# Designing a nanobody against a Clp protease ATP-binding subunit

The target is the ATP-dependent Clp protease ATP-binding subunit from Gammaproteobacteria, possibly just one domain of it.

Target sequence: MKTVLIIKGLRQKYEAHHDVRYTNKAIQAAVDLSVKYITDRHLPDKAIDVIDEAGAKTRLIAPSKRKKTINVSDIESVVAKIARIPEKNGF

Starting nanobody, numbered sequentially along the chain: QVQLQESGGGLVQAGGSLRLSCAASGQTSGIDMMGWFRQAPGKEREFVALIYLRDGKTYYADSVQGRFTISRDNAETTVYLQMNSLKPEDTAVYYCAAALPSDYNSDDLFKYWGQGTQVTVSS

Modelled complex:
């Protein structure tokens, strides 16, 4: 049973809370990259934390310029920060 | 090595309540997380709720938040799903699942599954 099903069951909560949408690829990336790079936390929590932080980052942007869609690159940035990995194109 | 047995399913009218139980047996000392999934005919299996056995942290699917409560028996490796305000949309086979810490590094989080118990909600 894939962890992504748990995240899909929680998805609307985070989309509504942060006023964003997550692409399906972003959700899968949150699972895959947290498994690979975040070793000090556990599924499903680490994937949920990635999703939550990615949505929350939009609050640092002026409302008129605020990003509405969270994609794979946004997930990569969050995972790199949490895992203290240099932000490269080398995921 | 771990066996899961669901019970408590049945037929209930909309607005009613049911309580599901899932008893784990076998080598249960390593189980760290248990949860409930459900599958309606012709549909994909979907997440319902989970609980971490150590600290009691829970997650609920949006579709059941506020209506269902997952809990555990502190003395045994048994979890419960209290289902209130049932709707016809809740009709499904409900499966109990369990995970060991070693499963947390895999996309396949839950290794052990029960056979399922039918819940039918009539209007």
């Amino acid at each position: 049973m894939k962890t992504v099903l748990i995240i899909k069951g929680l998805r609307q909560k985070y989309e509504a809370h942060h006023d964003v949408r997550y692409t399906n690829k972003a959700i899968q990336a949150a699972v895959d990259l947290s498994v690979k790079y975040i070793t000090d936390r556990h599924l499903p929590d680490k994937a949920i934390d990635v999703i939550d932080e990615a949505g929350a980052k939009t609050r640092l942007i002026a409302p008129s310029k605020r990003k509405k869609t969270i994609n794979v690159s946004d997930i990569e940035s969050v995972v790199a920060k949490i895992a203290r990995i240099p932000e490269k194109n080398g995921f | 090595q771990v066996q899961l047995q669901e019970s408590g399913g049945g037929l209930v009218q909309a607005g009613g309540s049911l309580r599901l139980s899932c008893a784990a047996s076998g080598q249960t000392s390593g189980i760290d997380m248990m949860g409930w999934f459900r599958q309606a005919p012709g549909k994909e299996r979907e997440f319902v709720a989970l609980i971490y056995l150590r600290d009691g942290k829970t997650y609920y699917a949006d579709s059941v938040q506020g209506r269902f409560t997952i809990s555990r028996d502190n003395a045994e490796t048994t979890v419960y799903l209290q289902m209130n305000s049932l709707k016809p949309e809740d009709t499904a086979v409900y499966y109990c699942a369990a995970a060991l810490p070693s499963d947390y590094n895999s996309d396949d989080l839950f290794k052990y599954w029960g056979q399922g118990t039918q819940v039918t909600v009539s209007s």

Every structure and binding effect described here comes from a computer prediction, not a measurement.

## The CDR2 and CDR3 contacts

What happens when the first trial combines Y52L, Y59S, S106Q and F110Y? The binder's Tyr52 and Tyr59 both hydrogen-bond to target Asp45, Ser106 grazes target Thr3 and Leu43, and Phe110 rests on target Ile6. The set is predicted to be strongly deleterious, with no reliable binding pose. Losing both tyrosine hydroxyls may leave the target's carboxylate short of partners.

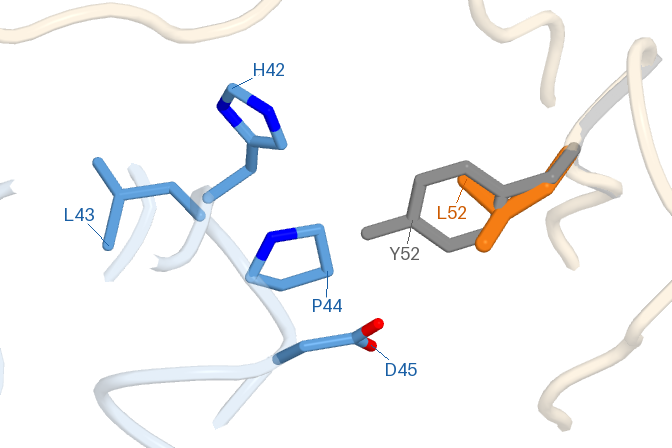
Y52L, overlaid on the earlier pose near target Leu43, Pro44 and Asp45, with the old side chain gray, the new one orange and target residues blue. These views use one predicted model apiece and draw its polar contacts as dashes; the text goes by what most predictions agree on, which may be fewer bonds.

How do Y59R, Y104D, N105Y and D108E fare together? Binder Tyr59 lies against target Asp45 and Ile48, and Tyr104 against target His42, while Asn105 and Asp108 make only glancing contact. The combination is predicted to be strongly deleterious, and its placement is uncertain. Arginine could pair with aspartate, but two aromatic contacts are given up, which may matter more.

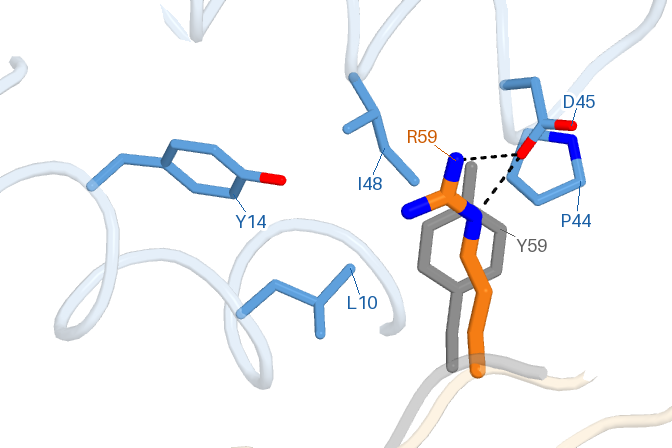
Y59R beside target Leu10, Asp45 and Ile48.

Can the binder accept Y52G, Y104F, L109Y and F110Y? Its Tyr52 hydrogen-bonds to the backbone of target Leu43, and Tyr104, Leu109 and Phe110 touch target His42, Leu43 and Ile6, respectively. These swaps are predicted to be severely deleterious, leaving no dependable pose. Glycine removes an entire contacting side chain, and the new tyrosines may crowd the interface.

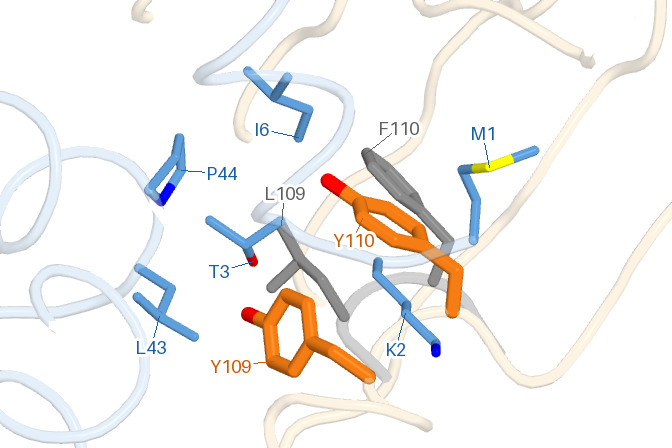
L109Y and F110Y near target Met1, Ile6 and Leu43.

What about L50K with D108E, where binder Leu50 leans on target Ile6 and Asp108 just brushes target Met1 and Lys2? The pair is predicted to be strongly deleterious, and the complex is poorly defined. Lysine is the likelier cause, since burying a charge against a hydrophobic residue is costly.

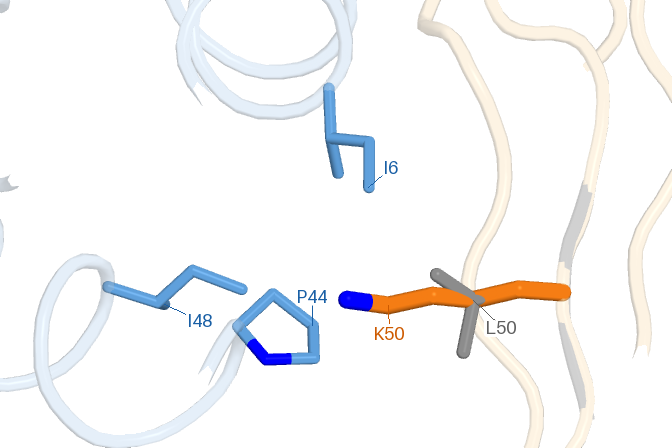
L50K, overlaid on the earlier pose near target Ile6, Pro44 and Ile48.

Suppose Y52F and Y59V replace the two binder tyrosines that hydrogen-bond to target Asp45: what follows? The effect is predicted to be highly deleterious, again without a trustworthy pose. Neither replacement side chain can donate a hydrogen bond, suggesting that this patch needs more than nonpolar packing.

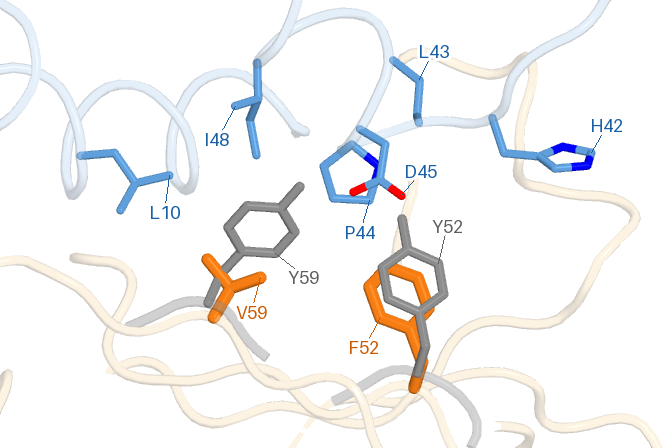
Y52F and Y59V around target Leu43, Asp45 and Ile48.

## Around the target's N-terminus and Leu43

What do Y104K and D107L do, given that binder Tyr104 touches target His42 and Asp107 forms a salt bridge with target Lys2? This trial is predicted to be roughly neutral, so the starting design remains the incumbent, the best so far. Lys104 keeps the histidine contact and adds a backbone hydrogen bond with target Leu43. Leu107 still bonds to target Thr3 through its backbone. It loses the salt bridge but also removes a like charge near target Asp32, so gains and losses may cancel.

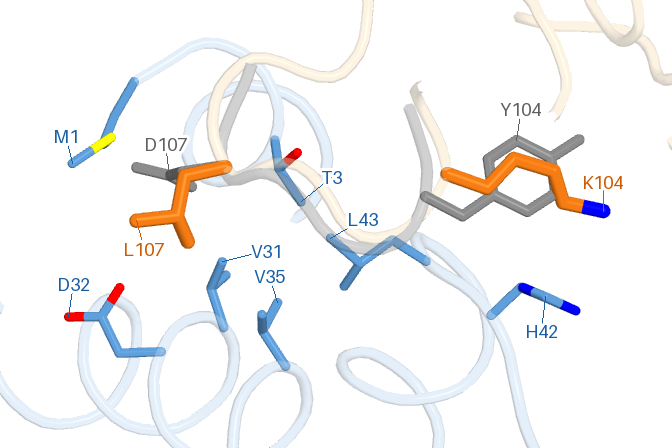
D107L and Y104K near target Thr3, Asp32, His42 and Leu43.

How does Y52F behave alongside D107R? The binder's Tyr52 bonds to target Leu43 and Asp45, and its Asp107 sits near target Lys2 and Asp32. The swaps are predicted to be strongly deleterious, and no convincing pose emerges. Since the acid at 107 appeared dispensable, suspicion falls on the missing hydroxyl or on a new positive charge beside target Lys2.

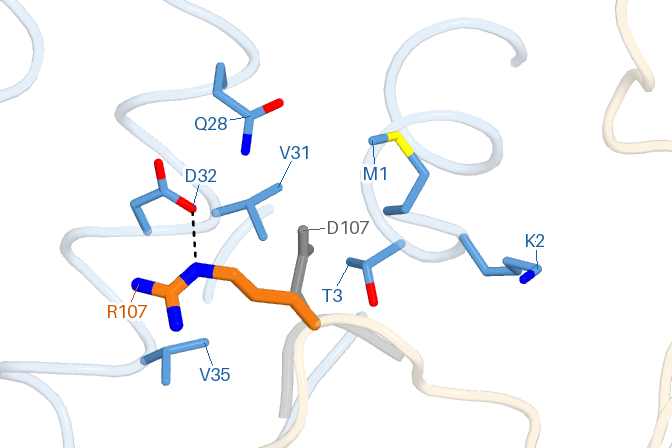
D107R near target Lys2, Thr3 and Asp32.

What comes of M33I and S106P, when binder Met33 rests on target Pro44 and Ser106 scarcely reaches target Thr3 and Leu43? The pair is predicted to be strongly beneficial and becomes the incumbent. Pro106 settles against target Val35 and Leu43, and its backbone hydrogen-bonds with target Thr3, whereas Ile33 makes only light contact. Proline plausibly stiffens CDR3 while covering a hydrophobic patch, although neither swap is tested alone.

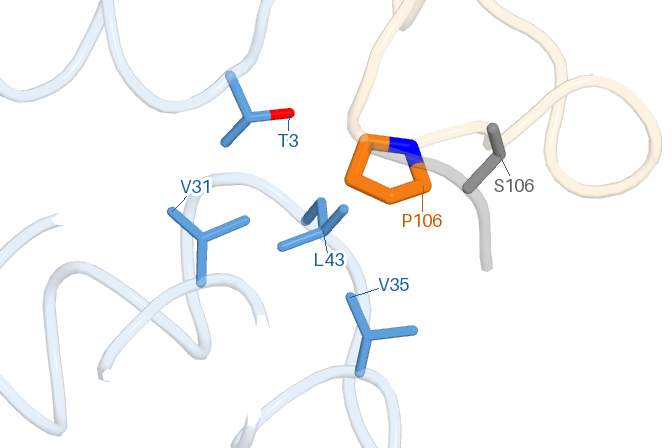
S106P among target Thr3, Val31, Val35 and Leu43.

Is there a place for Y52S and P106Y? Binder Tyr52 now bonds to the backbone of target Leu43 and Asp45, and Pro106 lies on target Val35 and Leu43. The change is predicted to be strongly deleterious, with no settled pose. Serine is probably too short to replace the tyrosine, and a large ring may not fit the proline's niche.

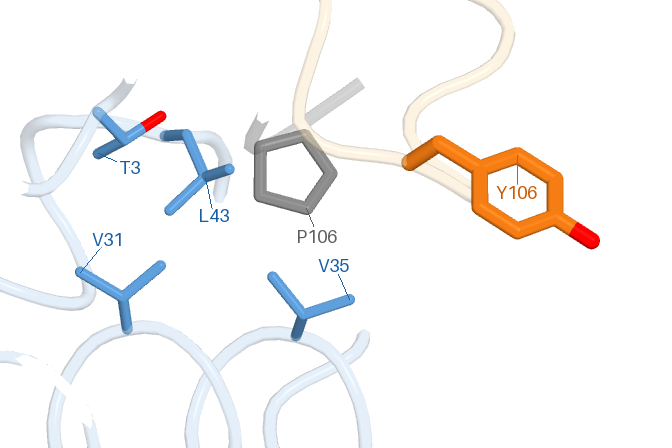
P106Y, overlaid on the earlier pose near target Thr3, Val35 and Leu43.

What if L50I and L109T alter two binder leucines that both touch target Pro44? This is predicted to be plainly deleterious, and neither swap is kept. Ile50 retains that contact. Thr109 gains hydrogen bonds to target Met1 and Thr3 but gives up packing on target Leu43 and Pro44. The contacts do not reveal which swap is responsible.

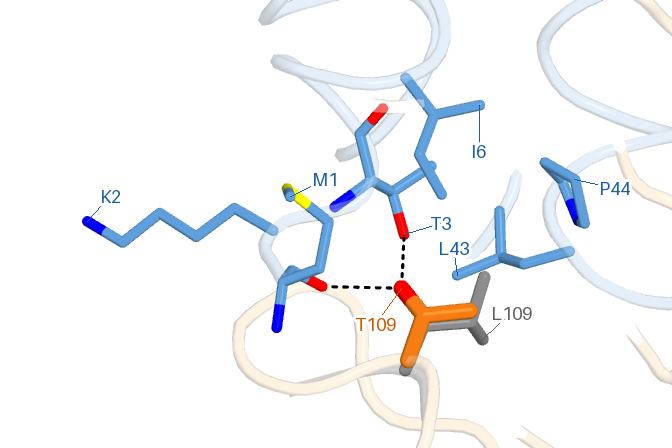
L109T near target Met1, Thr3, Leu43 and Pro44.

How does L109T fare with R54S, D55K and Y104I instead? Binder Arg54 and Asp55 have no lasting target contact, Tyr104 touches target His42, and Leu109 touches target Leu43 and Pro44. The set is predicted to be clearly beneficial, and all four swaps enter the incumbent. Lys55 forms a salt bridge with target Asp45, Ile104 packs against target Leu43, and Ser54 stays out of contact. Thr109 makes the same hydrogen bonds as in the previous trial and also meets target Ile6. Ile104 may supply the packing that Leu109 surrendered, but the credit belongs to the group.

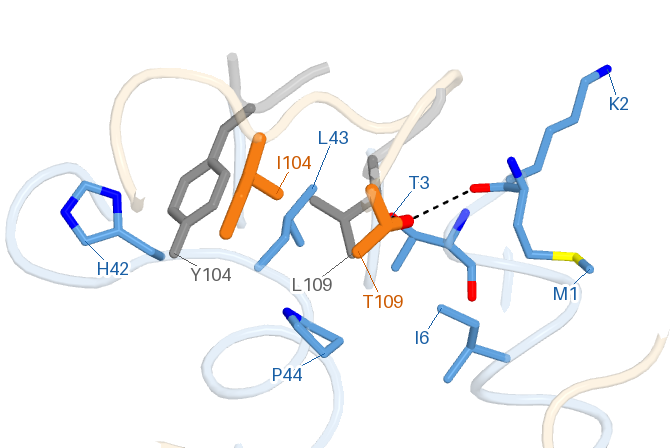
L109T and Y104I near target Met1, Thr3, Ile6 and Leu43.

## Between target Ile6 and Asp45

What results from L50F and Y52R, with binder Leu50 now only skimming target Ile6 and Pro44, and Tyr52 bonded to the backbone of target Leu43 and Asp45? Together they are predicted to be clearly beneficial, giving a new incumbent. Phe50 spans target Ile6, Pro44, Asp45 and Ile48. Arg52 preserves the bond to target Leu43 and adds a salt bridge with target Asp45, while binder Lys57 loses its own salt bridges. The ring probably fills spare room, and arginine offers both reach and a complementary charge.

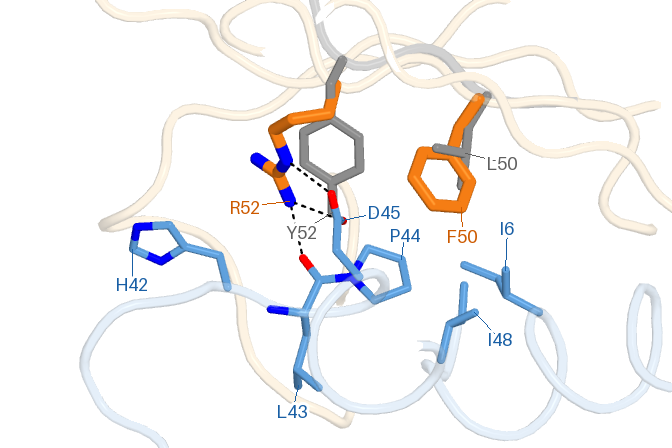
Y52R and L50F near target Ile6, Leu43, Pro44, Asp45 and Ile48.

How do F50L and P106Y compare, replacing that broadly packed phenylalanine and the binder proline that now touches target Val31 and Leu43? They are predicted to be strongly deleterious, and the pose becomes unreliable. Leucine may underfill one site while tyrosine overfills the other.

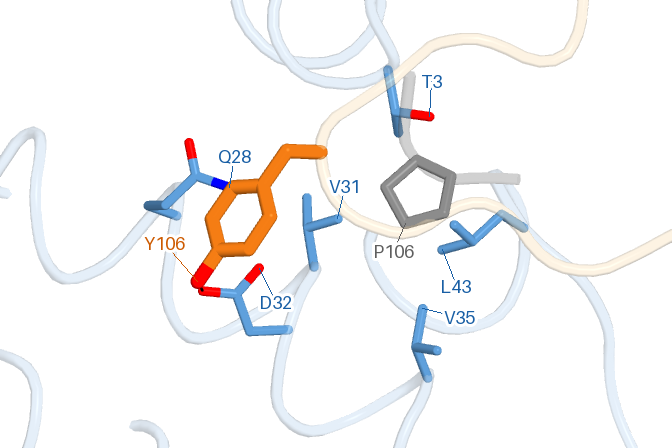
P106Y near target Thr3, Val31, Val35 and Leu43.

What follows from R52Y, I104V, D108S and T109S? Binder Arg52 pairs with target Asp45, Ile104 touches target Leu43, Asp108 grazes target Met1, and Thr109 packs against target Ile6 and Pro44. The set is predicted to be severely deleterious, with no credible pose. Tyrosine served at 52 earlier, so it may suit the new Phe50 poorly, or trimming methyl groups at 104 and 109 may loosen the fit.

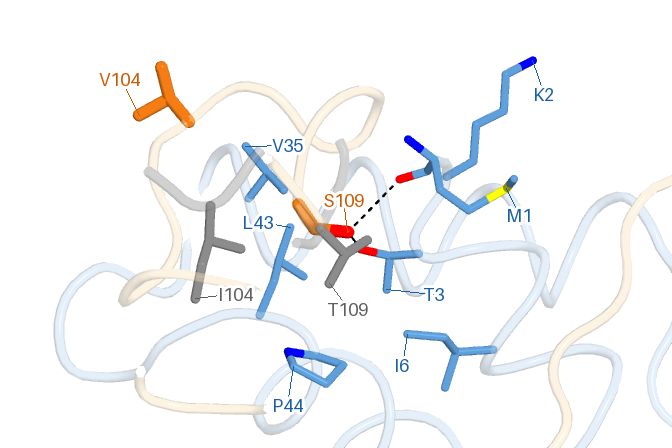
T109S and I104V near target Thr3, Ile6, Leu43 and Pro44.

What about F50L, R52F, I104F and T109L? The binder's Phe50 and Ile104 pack against target Ile6 and Leu43, respectively, while Arg52 and Thr109 bond to target Asp45 and Thr3. The outcome is predicted to be strongly deleterious, and the binder finds no well-defined position. Removing polar partners from both patches is a plausible cause.

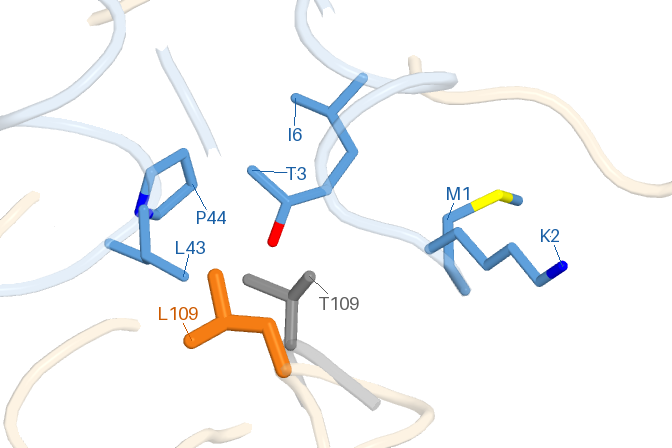
T109L, overlaid on the earlier pose near target Met1, Thr3 and Ile6.

Where does a return to the starting residues through F50L, I104Y, P106S and T109L lead? Binder Phe50 and Thr109 currently share target Ile6 and Pro44, and Ile104 and Pro106 share target Leu43. The reversal is predicted to be strongly deleterious, though a pose persists. Leu50 covers less surface, Tyr104 returns to target His42, Ser106 hardly makes contact, and Leu109 lacks the threonine's side-chain hydrogen bonds. New polar contacts elsewhere, including binder Asp107 with target Lys2, apparently cannot compensate.

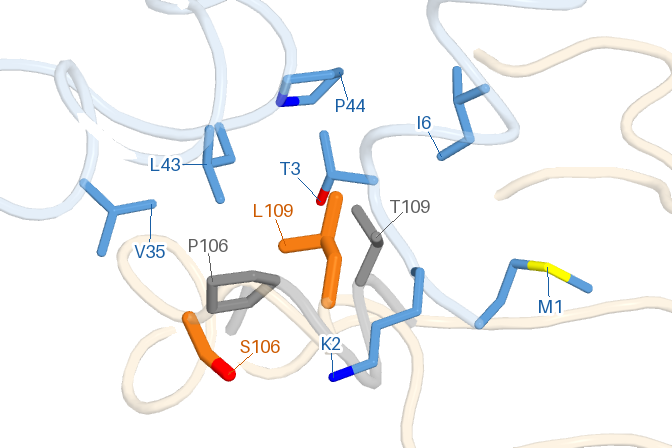
T109L and P106S near target Met1, Thr3, Val35 and Leu43.

## The acidic patch and its neighbors

What is the effect of R52S and Y59L, where binder Arg52 forms its salt bridge with target Asp45 and Tyr59 lies against target Asp45 and Ile48? It is predicted to be highly deleterious, without a dependable pose. The shorter side chains probably sacrifice both charge pairing and coverage.

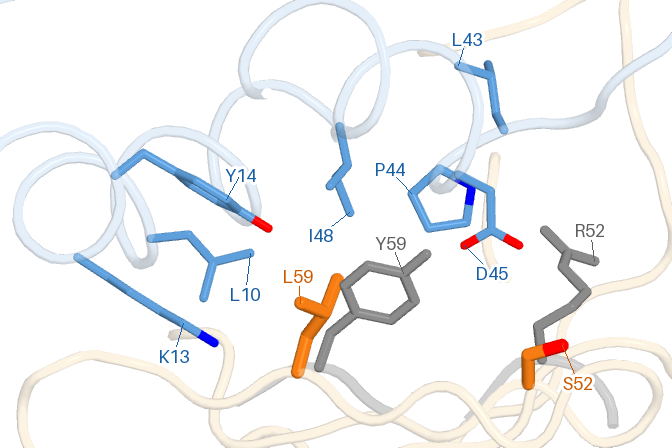
Y59L and R52S around target Leu43, Asp45 and Ile48.

And what if R52K and Y59D replace those same partners of target Asp45? This pair is predicted to be strongly deleterious, with the placement again uncertain. Lysine keeps the charge but lacks arginine's broad hydrogen-bonding group, and an aspartate at 59 would likely repel the target's acid.

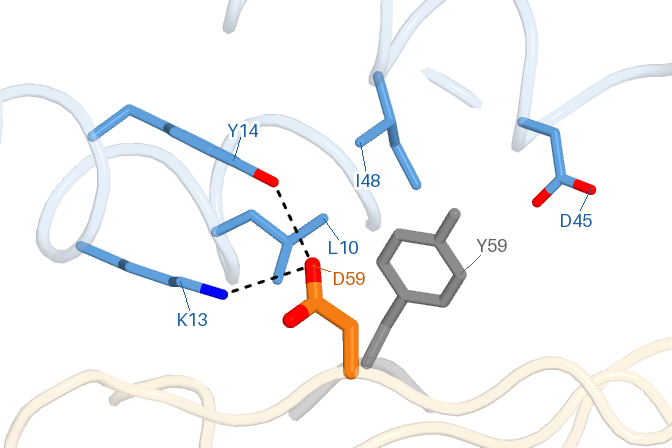
Y59D near target Leu10, Asp45 and Ile48.

How do F50L and T109V fare, given that binder Phe50 reaches from target Ile6 to Ile48 and Thr109 hydrogen-bonds to target Met1 and Thr3? They are predicted to be strongly deleterious. Leu50 packs only against target Pro44. Val109 matches threonine's shape and keeps the backbone bond with target Met1, but cannot make the hydroxyl's bonds. Either loss could explain the decline.

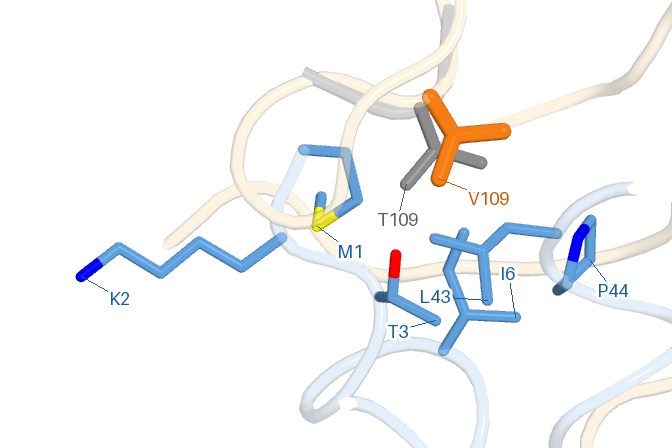
T109V near target Met1, Thr3, Ile6 and Pro44.

## The whole interface

The best design overall is the incumbent established by L50F and Y52R, which also carries M33I, R54S, D55K, Y104I, S106P and L109T. Its modelled interface is well defined, and it is predicted to be a large improvement on the start.

Final sequence: QVQLQESGGGLVQAGGSLRLSCAASGQTSGIDIMGWFRQAPGKEREFVAFIRLSKGKTYYADSVQGRFTISRDNAETTVYLQMNSLKPEDTAVYYCAAALPSDINPDDTFKYWGQGTQVTVSS

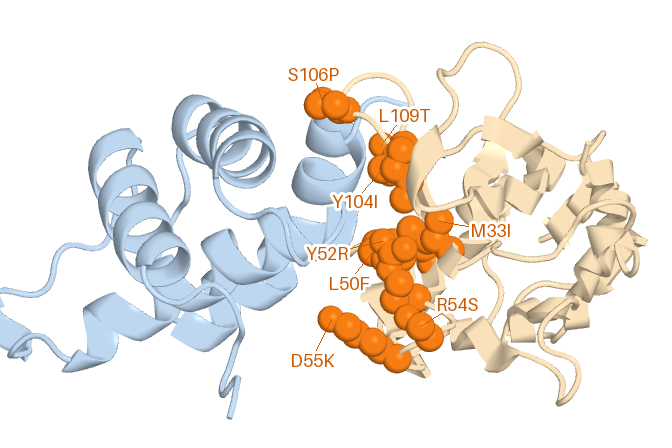
The final complex, with the target pale blue, the binder pale orange and side chains that differ from the start as orange spheres.

The predictions favor hydrophobic coverage with a few well-placed polar groups. In CDR2, they favor an aromatic ring at binder position 50 across target Ile6, Pro44 and Ile48, a long hydrogen-bond donor such as arginine at 52 for target Leu43 and Asp45, and the original Tyr59 alongside. In CDR3, they favor compact nonpolar residues, Ile104 and Pro106, against target Leu43, with Thr109 bonding to target Met1 and Thr3 and Phe110 on target Ile6. The binder's framework residues Phe37, Arg45, Phe47 and Asp62 also carry contacts but were never varied.

Because the swaps came in groups, these preferences are inferences. The predictions argue against short or purely nonpolar side chains at 52, replacing Tyr59, bulk at 106, and a charge at 50. Once Phe50 and Thr109 are in place, they also disfavor shrinking the first or stripping the hydroxyl from the second.